Q: A glycine, with no side chain to offer, lies among valines and aromatic rings on the strands of the chaperone NapD. That protein is the target: MSAQVIQAEQVQEPPLNILGLVVRCVPDQIGPVRQSICALRGAEIHAEDPAGKLVVTLEQLPGEPPIKAIDQIERISGVVSTSLVYHFCDA

The starting design is a helical minibinder of 63 residues: SMMLEFLKEVLDILKKNPTKTAIDFFETNLKRAQEAAENSNASPEFLRILADLVEQFEKIKNQ

Predicted structure:
């Protein structure tokens, strides 16, 4: 078995379920909100501004509905809204 | 396009807080959008928005 075949099979796996989220929070709560988001499995914060806007990516398990992840984040104290902006499923 | 809308949201943050992490994230996703355009028959509107995003990003990098 060659390394090329193994890599090609890996590329053929189901598309990654990565959600691109914009999270808006009360500005003075951005610290606790950041900590809570970082505790979520598969979440990464890539950008934030002083107004309380955070750009987050969240890896989803296969078959897991996006609404579940949005609900989890919206329950974080200080979060005002969470918008699903992007769902990356490109192989 | 959802991909382009996401890039617009990240770009808005870059205008206020151009951290290295945010710049790298934007650039990675910009490259993905460019690859998507190359691998398909992207609409003229998609290409126009993409070109505008590239232009705005270059201005931020030159600040």
């Amino acid at each position: 078995m060659s390394a090329q075949v193994i890599q090609a099979e890996q590329v053929q796996e189901p598309p990654l379920n990565i959600l691109g989220l914009v999270v808006r929070c009360v500005p003075d709560q951005i610290g606790p909100v950041r900590q809570s988001i970082c505790a979520l499995r598969g979440a990464e914060i890539h950008a934030e501004d002083p107004a309380g806007k955070l750009v987050v990516t969240l890896e989803q398990l296969p078959g897991e509905p996006p609404i579940k992840a949005i609900d989890q984040i919206e329950r974080i104290s200080g979060v005002v809204s969470t918008s699903l902006v992007y769902h990356f499923c490109d192989a | 396009s959802m991909m382009l809308e996401f890039l617009k949201e990240v770009l808005d943050i870059l205008k206020k807080n151009p951290t290295k992490t945010a710049i790298d994230f934007f650039e990675t996703n910009l490259k993905r959008a460019q690859e998507a355009a190359e691998n398909s028959n992207a609409s003229p509107e998609f290409l126009r928005i993409l070109a505008d995003l590239v232009e705005q990003f270059e201005k931020i990098k030159n600040q």

What kind of evidence is there on its mutants?

A: Every structure and outcome here is a computed prediction, and none comes from an experiment. Each mutant is compared with its parent, the best design so far.

Q: In the binder, M3 on helix 1 touches target Y86, and A22 on helix 2 touches target A47. What does M3L+A22L do?

A: It brings a large predicted loss, with no reliable placement on NapD. Leucine may be too bulky beside A47, but the two mutations are not separated.

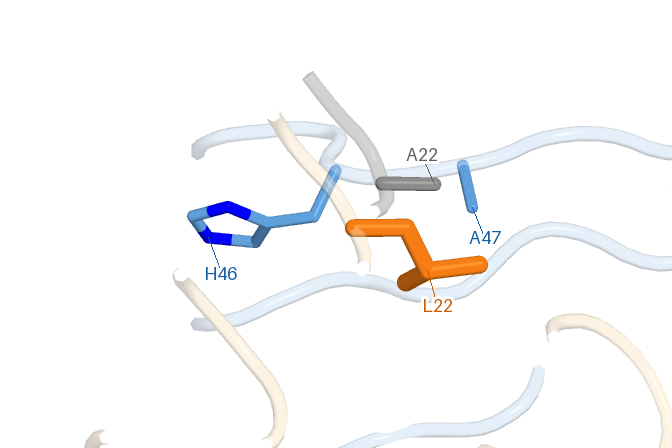
Binder mutation A22L beside target H46 and A47, with the old side chain gray, the new one orange and target residues blue. Throughout, dashed lines are the polar contacts of just the one model drawn; a bond that most other predictions lack is treated as absent in the text.

Q: And E5F+I13K? Binder E5 grazes target V85, while I13 nestles among target A47, E48, D49, K53 and V55.

A: This mutant is expected to be a much weaker binder, and its position is uncertain. Burying a lysine near target K53 is a plausible cause, though E5F may contribute.

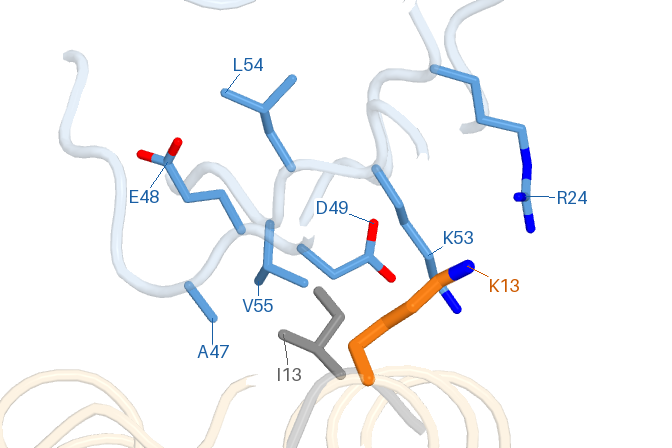
I13K laid onto the parent's pose, near target A47, E48, D49, K53 and V55.

Q: Binder E9 touches target V22, forms salt bridges with R24 and K53, and hydrogen-bonds to the K53 backbone. What about E9T?

A: The predicted loss is large. Threonine keeps only the V22 contact, and binder D12 also loses its salt bridge to K53. A short, neutral side chain probably cannot serve these basic residues.

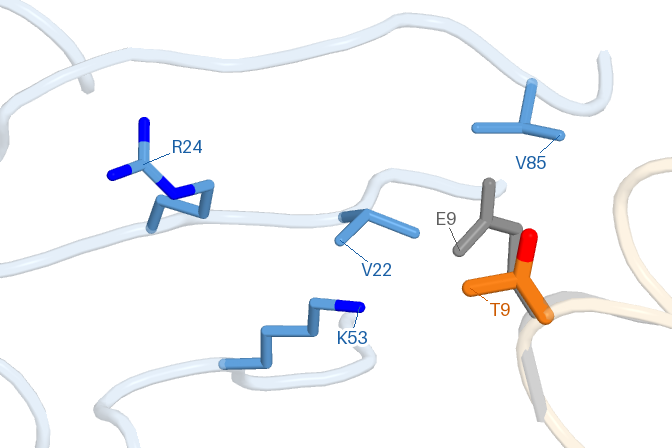
E9T with target V22, R24, K53 and V85.

Q: Binder F6, on helix 1, covers that glycine, target G20, along with V55, V85 and Y86. How does F6Y fare?

A: It gives a predicted gain and becomes the parent. Y6 lies against target G20, L21, V22 and F88. Binder N29 now reaches F88 and E9 reaches target L84, although M2 leaves V85 and E9 loses its R24 bridge and backbone hydrogen bond. The space over glycine may suit the longer ring, but these mixed changes give no clear explanation.

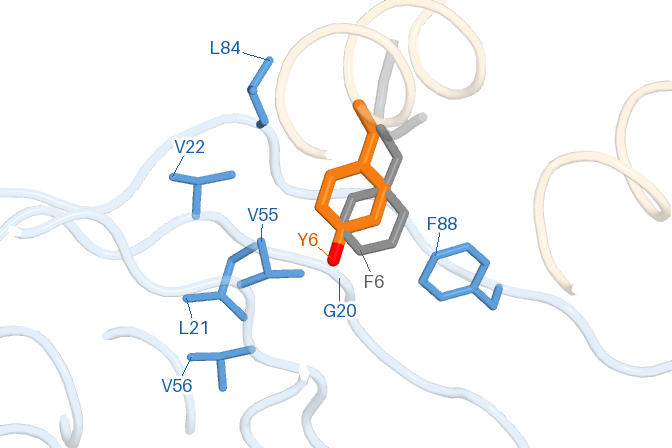
F6Y among target G20, L21, V22, V55 and F88.

Q: Binder E5 now brushes target L84, and F25 on helix 2 rests against target H46, V55 and T57. What comes of E5V+F25N?

A: A much weaker binder is expected, without a dependable model of the complex. Small, polar asparagine is probably a poor substitute for the ring, though E5V could share the blame.

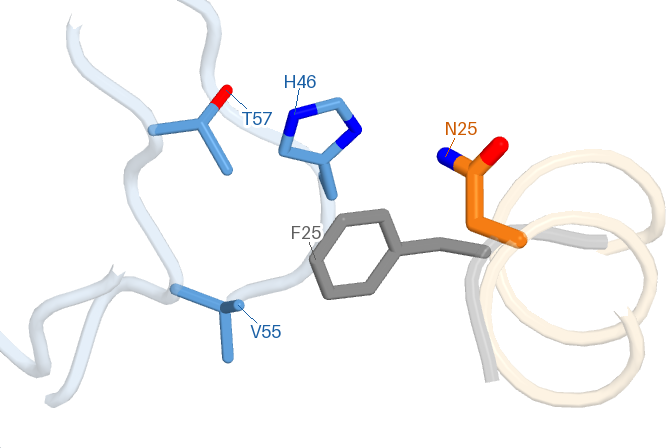
F25N laid onto the parent's pose, beside target H46, V55 and T57.

Q: What about T21Y+F25M, where both original binder residues touch target H46?

A: That is a large predicted loss, and the binder finds no convincing position. Flexible methionine may not replace a flat ring, or tyrosine may crowd H46.

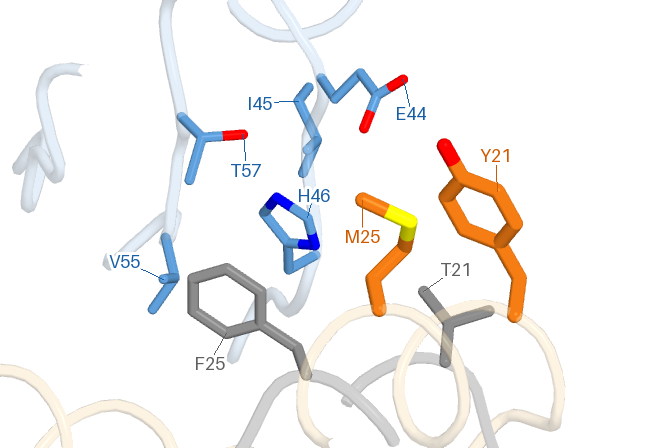
T21Y+F25M with target E44, I45, H46, V55 and T57.

Q: In this parent, binder E9 contacts target V22 and L84 and pairs with K53. What does E9Y do?

A: It is expected to make a far weaker binder, with no trustworthy contacts to inspect. Tyrosine and threonine differ greatly in size, yet both remove the negative charge, which suggests that the charge matters.

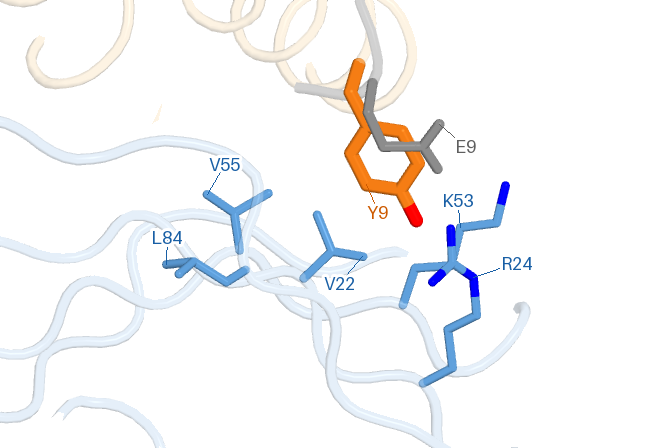
E9Y near target V22, R24, K53 and L84.

Q: Binder V10 and F25 meet target V55 from different helices. How does V10F+F25V turn out?

A: The result is a large predicted loss and an unresolved arrangement. A ring at position 10 apparently cannot make up for one removed from 25, and it might cause crowding of its own.

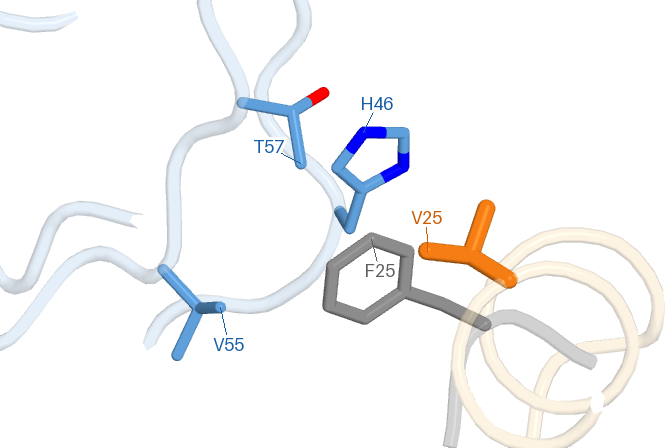
F25V beside target H46, V55 and T57.

Q: And V10I+I13V? Binder V10 touches target V55, and I13 touches A47, E48, D49, K53 and V55.

A: Here the predicted gain is large, and both mutations join F6Y in the parent. V13 keeps the same neighbours, while I10 only skims V55. Binder Y6 leaves target L21 but gains V55, V85 and a hydrogen bond to the V56 backbone, and E9 leaves L84. Redistributing bulk along helix 1 may seat the tyrosine better, though neither mutation can be credited alone.

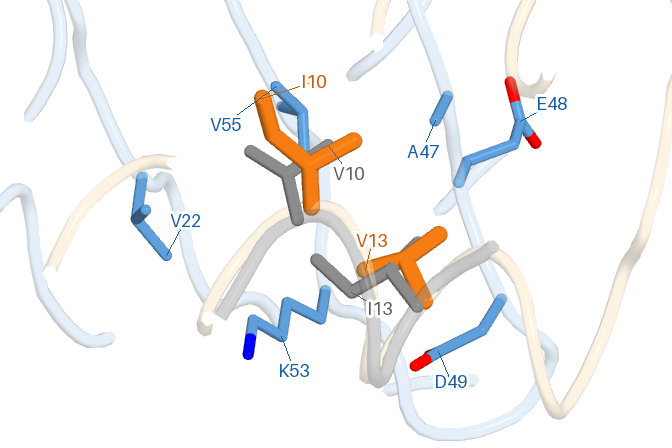
V10I+I13V with target V22, A47, E48, D49, K53 and V55.

Q: Binder R32 leans on target F88, and F25 still covers H46, V55 and T57. What happens with F25V+R32V?

A: The mutant is expected to be a much weaker binder and cannot be placed reliably. Valine may be too short to fill the space at 25, but again it is not the only change.

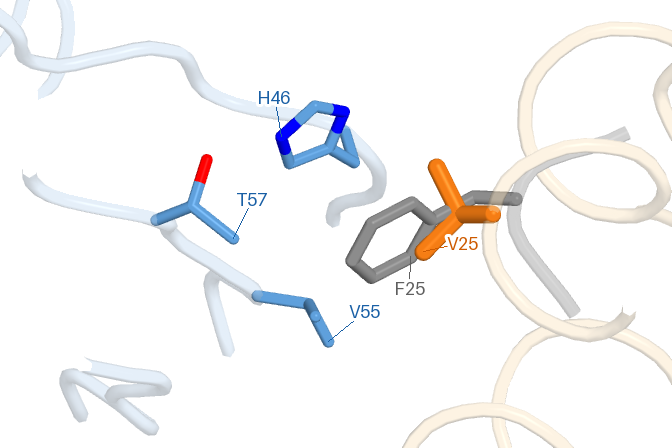
F25V facing target H46, V55 and T57.

Q: Binder Y6 now contacts target G20, V55, V85, Y86 and F88, besides bonding to the V56 backbone. What about Y6G?

A: A large loss is predicted. G6 makes only glancing contact with target V22 and V85. Binder M3, E9 and N29 lose packing against Y86, K53 and F88 respectively, although F25 picks up Y86. Removing the ring probably leaves a hollow in the interface.

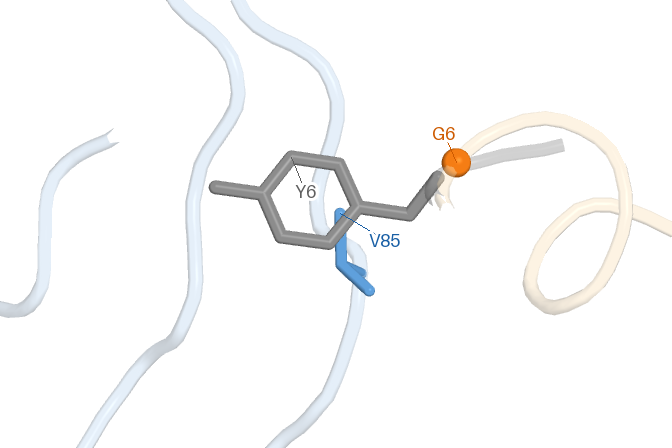
Y6G near target V85, with the parent laid onto the new pose.

Q: Binder K16, late in helix 1, forms a salt bridge with target D49. Does K16R matter?

A: The prediction is essentially unchanged, so the parent keeps lysine. Arginine preserves the bridge but also comes near the like charge of target K53, which may cancel any benefit.

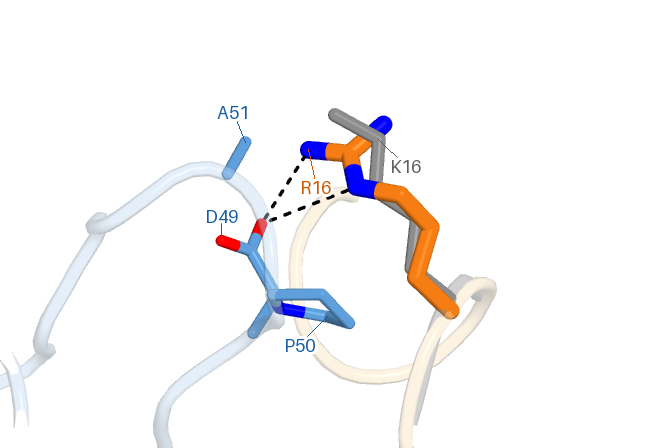
K16R beside target D49, P50 and A51.

Q: What does F25M do alone, replacing the binder's ring over target H46, V55 and T57?

A: It produces a large predicted loss, leaving the docking uncertain. This isolates position 25: being hydrophobic is not enough, and the ring's broad, rigid shape seems to matter.

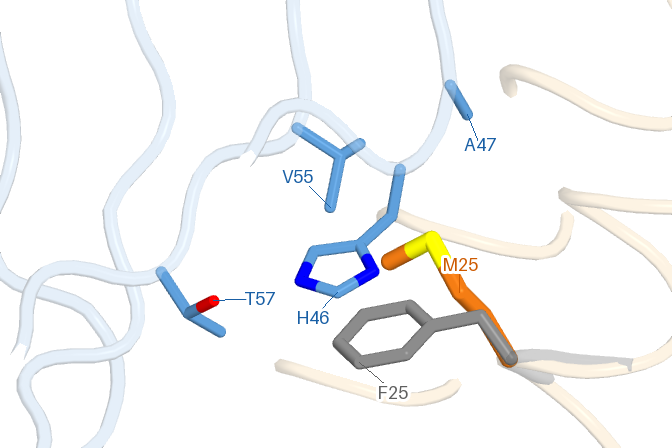
F25M laid onto the parent's pose, with target H46, V55 and T57.

Q: Binder D12 pairs with target K53 and lies near target D49, the partner of binder K16. How about D12N+K16D?

A: A far weaker binder is expected. Both salt bridges disappear, N12 scarcely reaches K53, and D16 sits close to the negative D49. Repulsion may add to the cost of the lost pairs.

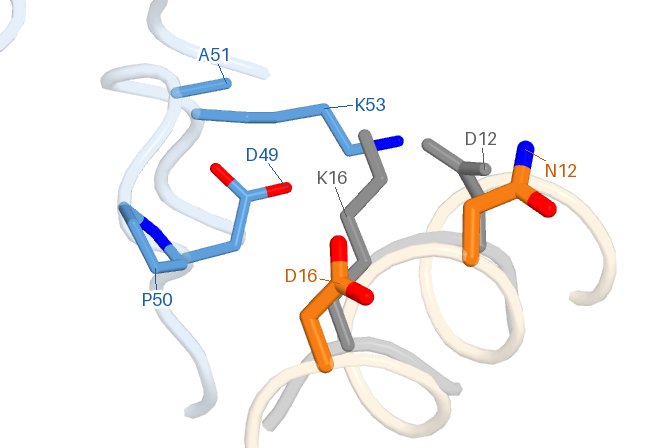
D12N+K16D with target D49, P50, A51 and K53.

Q: N17, in the binder's loop, hydrogen-bonds to the backbone of target E48. What if it changes along with the ring over target V55, in N17E+F25L?

A: The predicted loss is large, and no clear binding mode emerges. Glutamate's side chain cannot donate that hydrogen bond and leucine lacks a flat face, so either could be responsible.

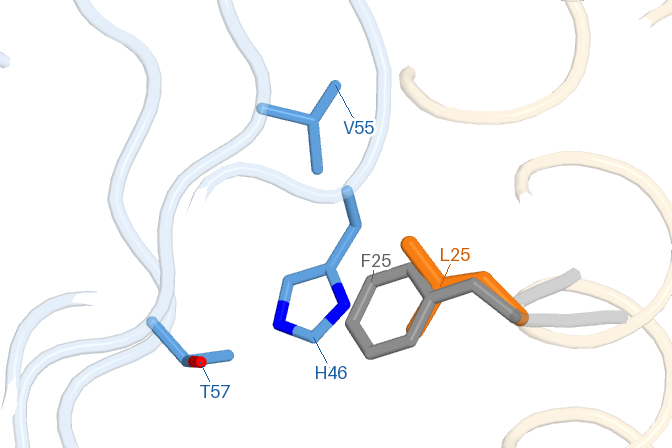
F25L laid onto the parent's pose, near target H46, V55 and T57.

Q: What does D12Y do, given binder D12's salt bridge to target K53?

A: Predicted binding stays about level, and the parent stands. Y12 lies against K53, while binder E9 loses packing there, V13 leaves target D49 and K16 loses its salt bridge. The new contact may offset those losses, so an acid at 12 looks dispensable.

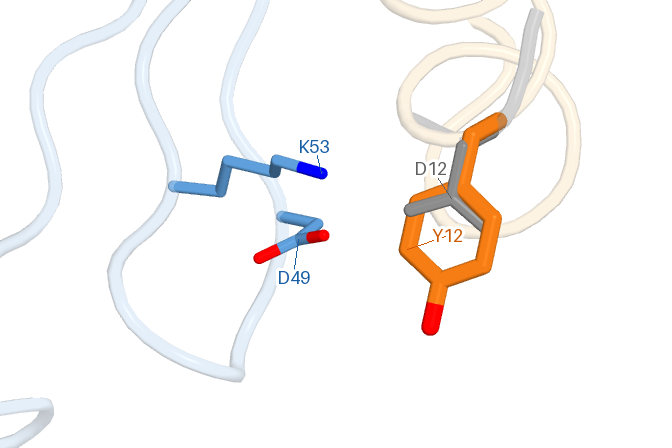
D12Y beside target D49 and K53.

Q: Binder M2 lightly contacts target V85 and Y86, and T21 sits against H46. And M2E+T21E?

A: Neither gain nor loss is predicted, and the pair is not kept. E2 rests on Y86, while E21 only grazes H46. These positions seem peripheral enough to accept a charge.

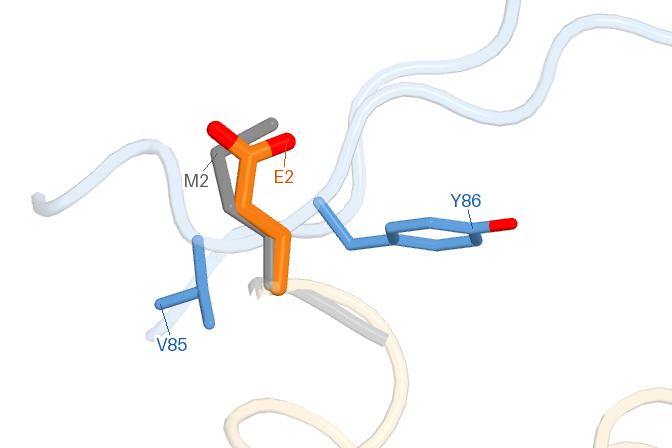
M2E near target V85 and Y86.

Q: Binder V13 fits among target A47, E48, D49, K53 and V55, and shares V55 with binder F25. What follows from V13Y+F25E?

A: This is expected to be a much weaker binder, with no credible placement. Tyrosine may overfill one site, while glutamate puts a charge where a nonpolar ring sits in the parent.

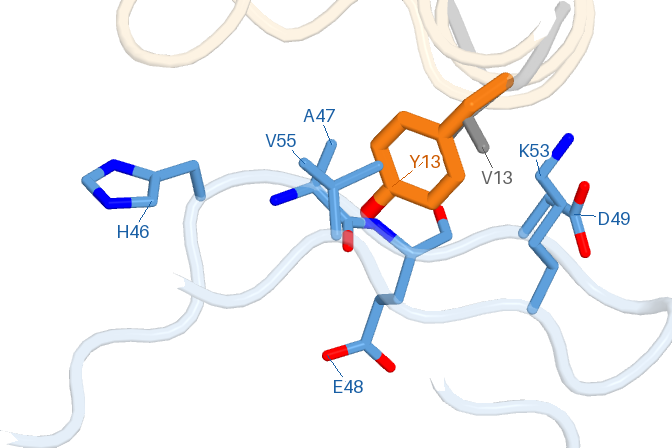
V13Y laid onto the parent's pose, among target H46, A47, E48, D49, K53 and V55.

Q: Binder A22 touches target A47, and R32 touches target F88. How does A22G+R32A fare?

A: It is expected to be a stronger binder and becomes the parent. G22 forms a backbone-to-backbone hydrogen bond with target H46, A32 has no lasting target contact, and binder D12 and K16 lose their salt bridges. Removing the methyl group at 22 may let helix 2 approach the strand, though R32A could also contribute.

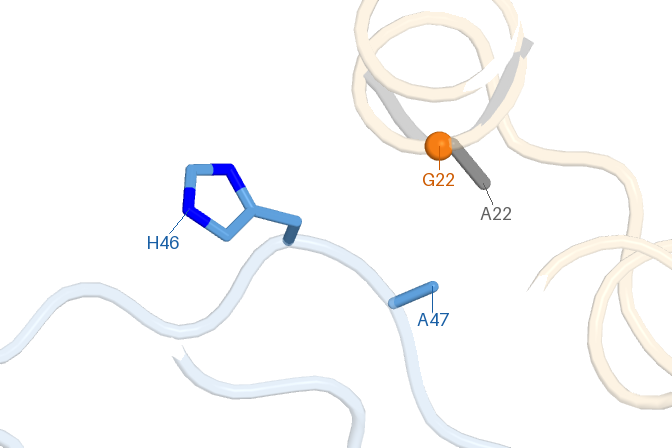
A22G beside target H46 and A47.

Q: Which design comes out best overall?

A: The one carrying F6Y+V10I+I13V+A22G+R32A, a large predicted gain over the start, with a confidently modelled interface. Its sequence is: SMMLEYLKEILDVLKKNPTKTGIDFFETNLKAAQEAAENSNASPEFLRILADLVEQFEKIKNQ

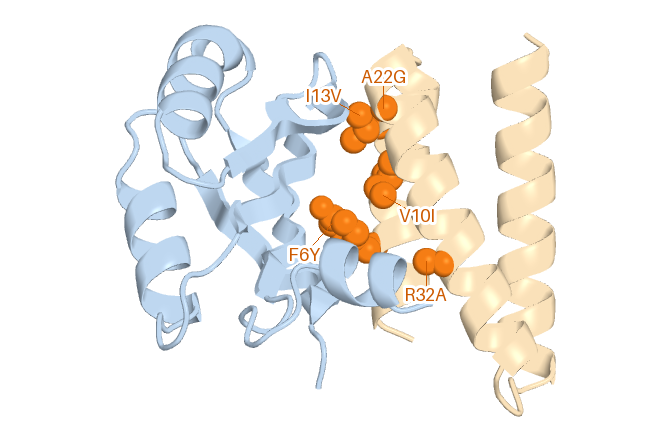
The whole final complex, with the target pale blue, the binder pale orange and side chains that differ from the start as orange spheres.

Q: What does NapD want from a binder, then?

A: The predictions favor two aromatic anchors against its strands. Binder Y6 covers target G20 and its hydrophobic neighbours and hydrogen-bonds to the L21 and V56 backbones, while binder F25 lies across target H46, V55 and T57. They also favor glutamate at binder position 9, for target R24 and K53, and the branched pair I10 and V13 around target V55. Glycine at binder position 22, seen only together with A32, allows a backbone bond to H46.

Binder positions 2, 12, 16 and 21 tolerate some substitutions. The changes to avoid, on these predictions, are removing either ring or the charge at 9. Paired mutations also caution, less firmly, against bulk at 22, lysine or tyrosine at 13, and an acid at 16 facing target D49.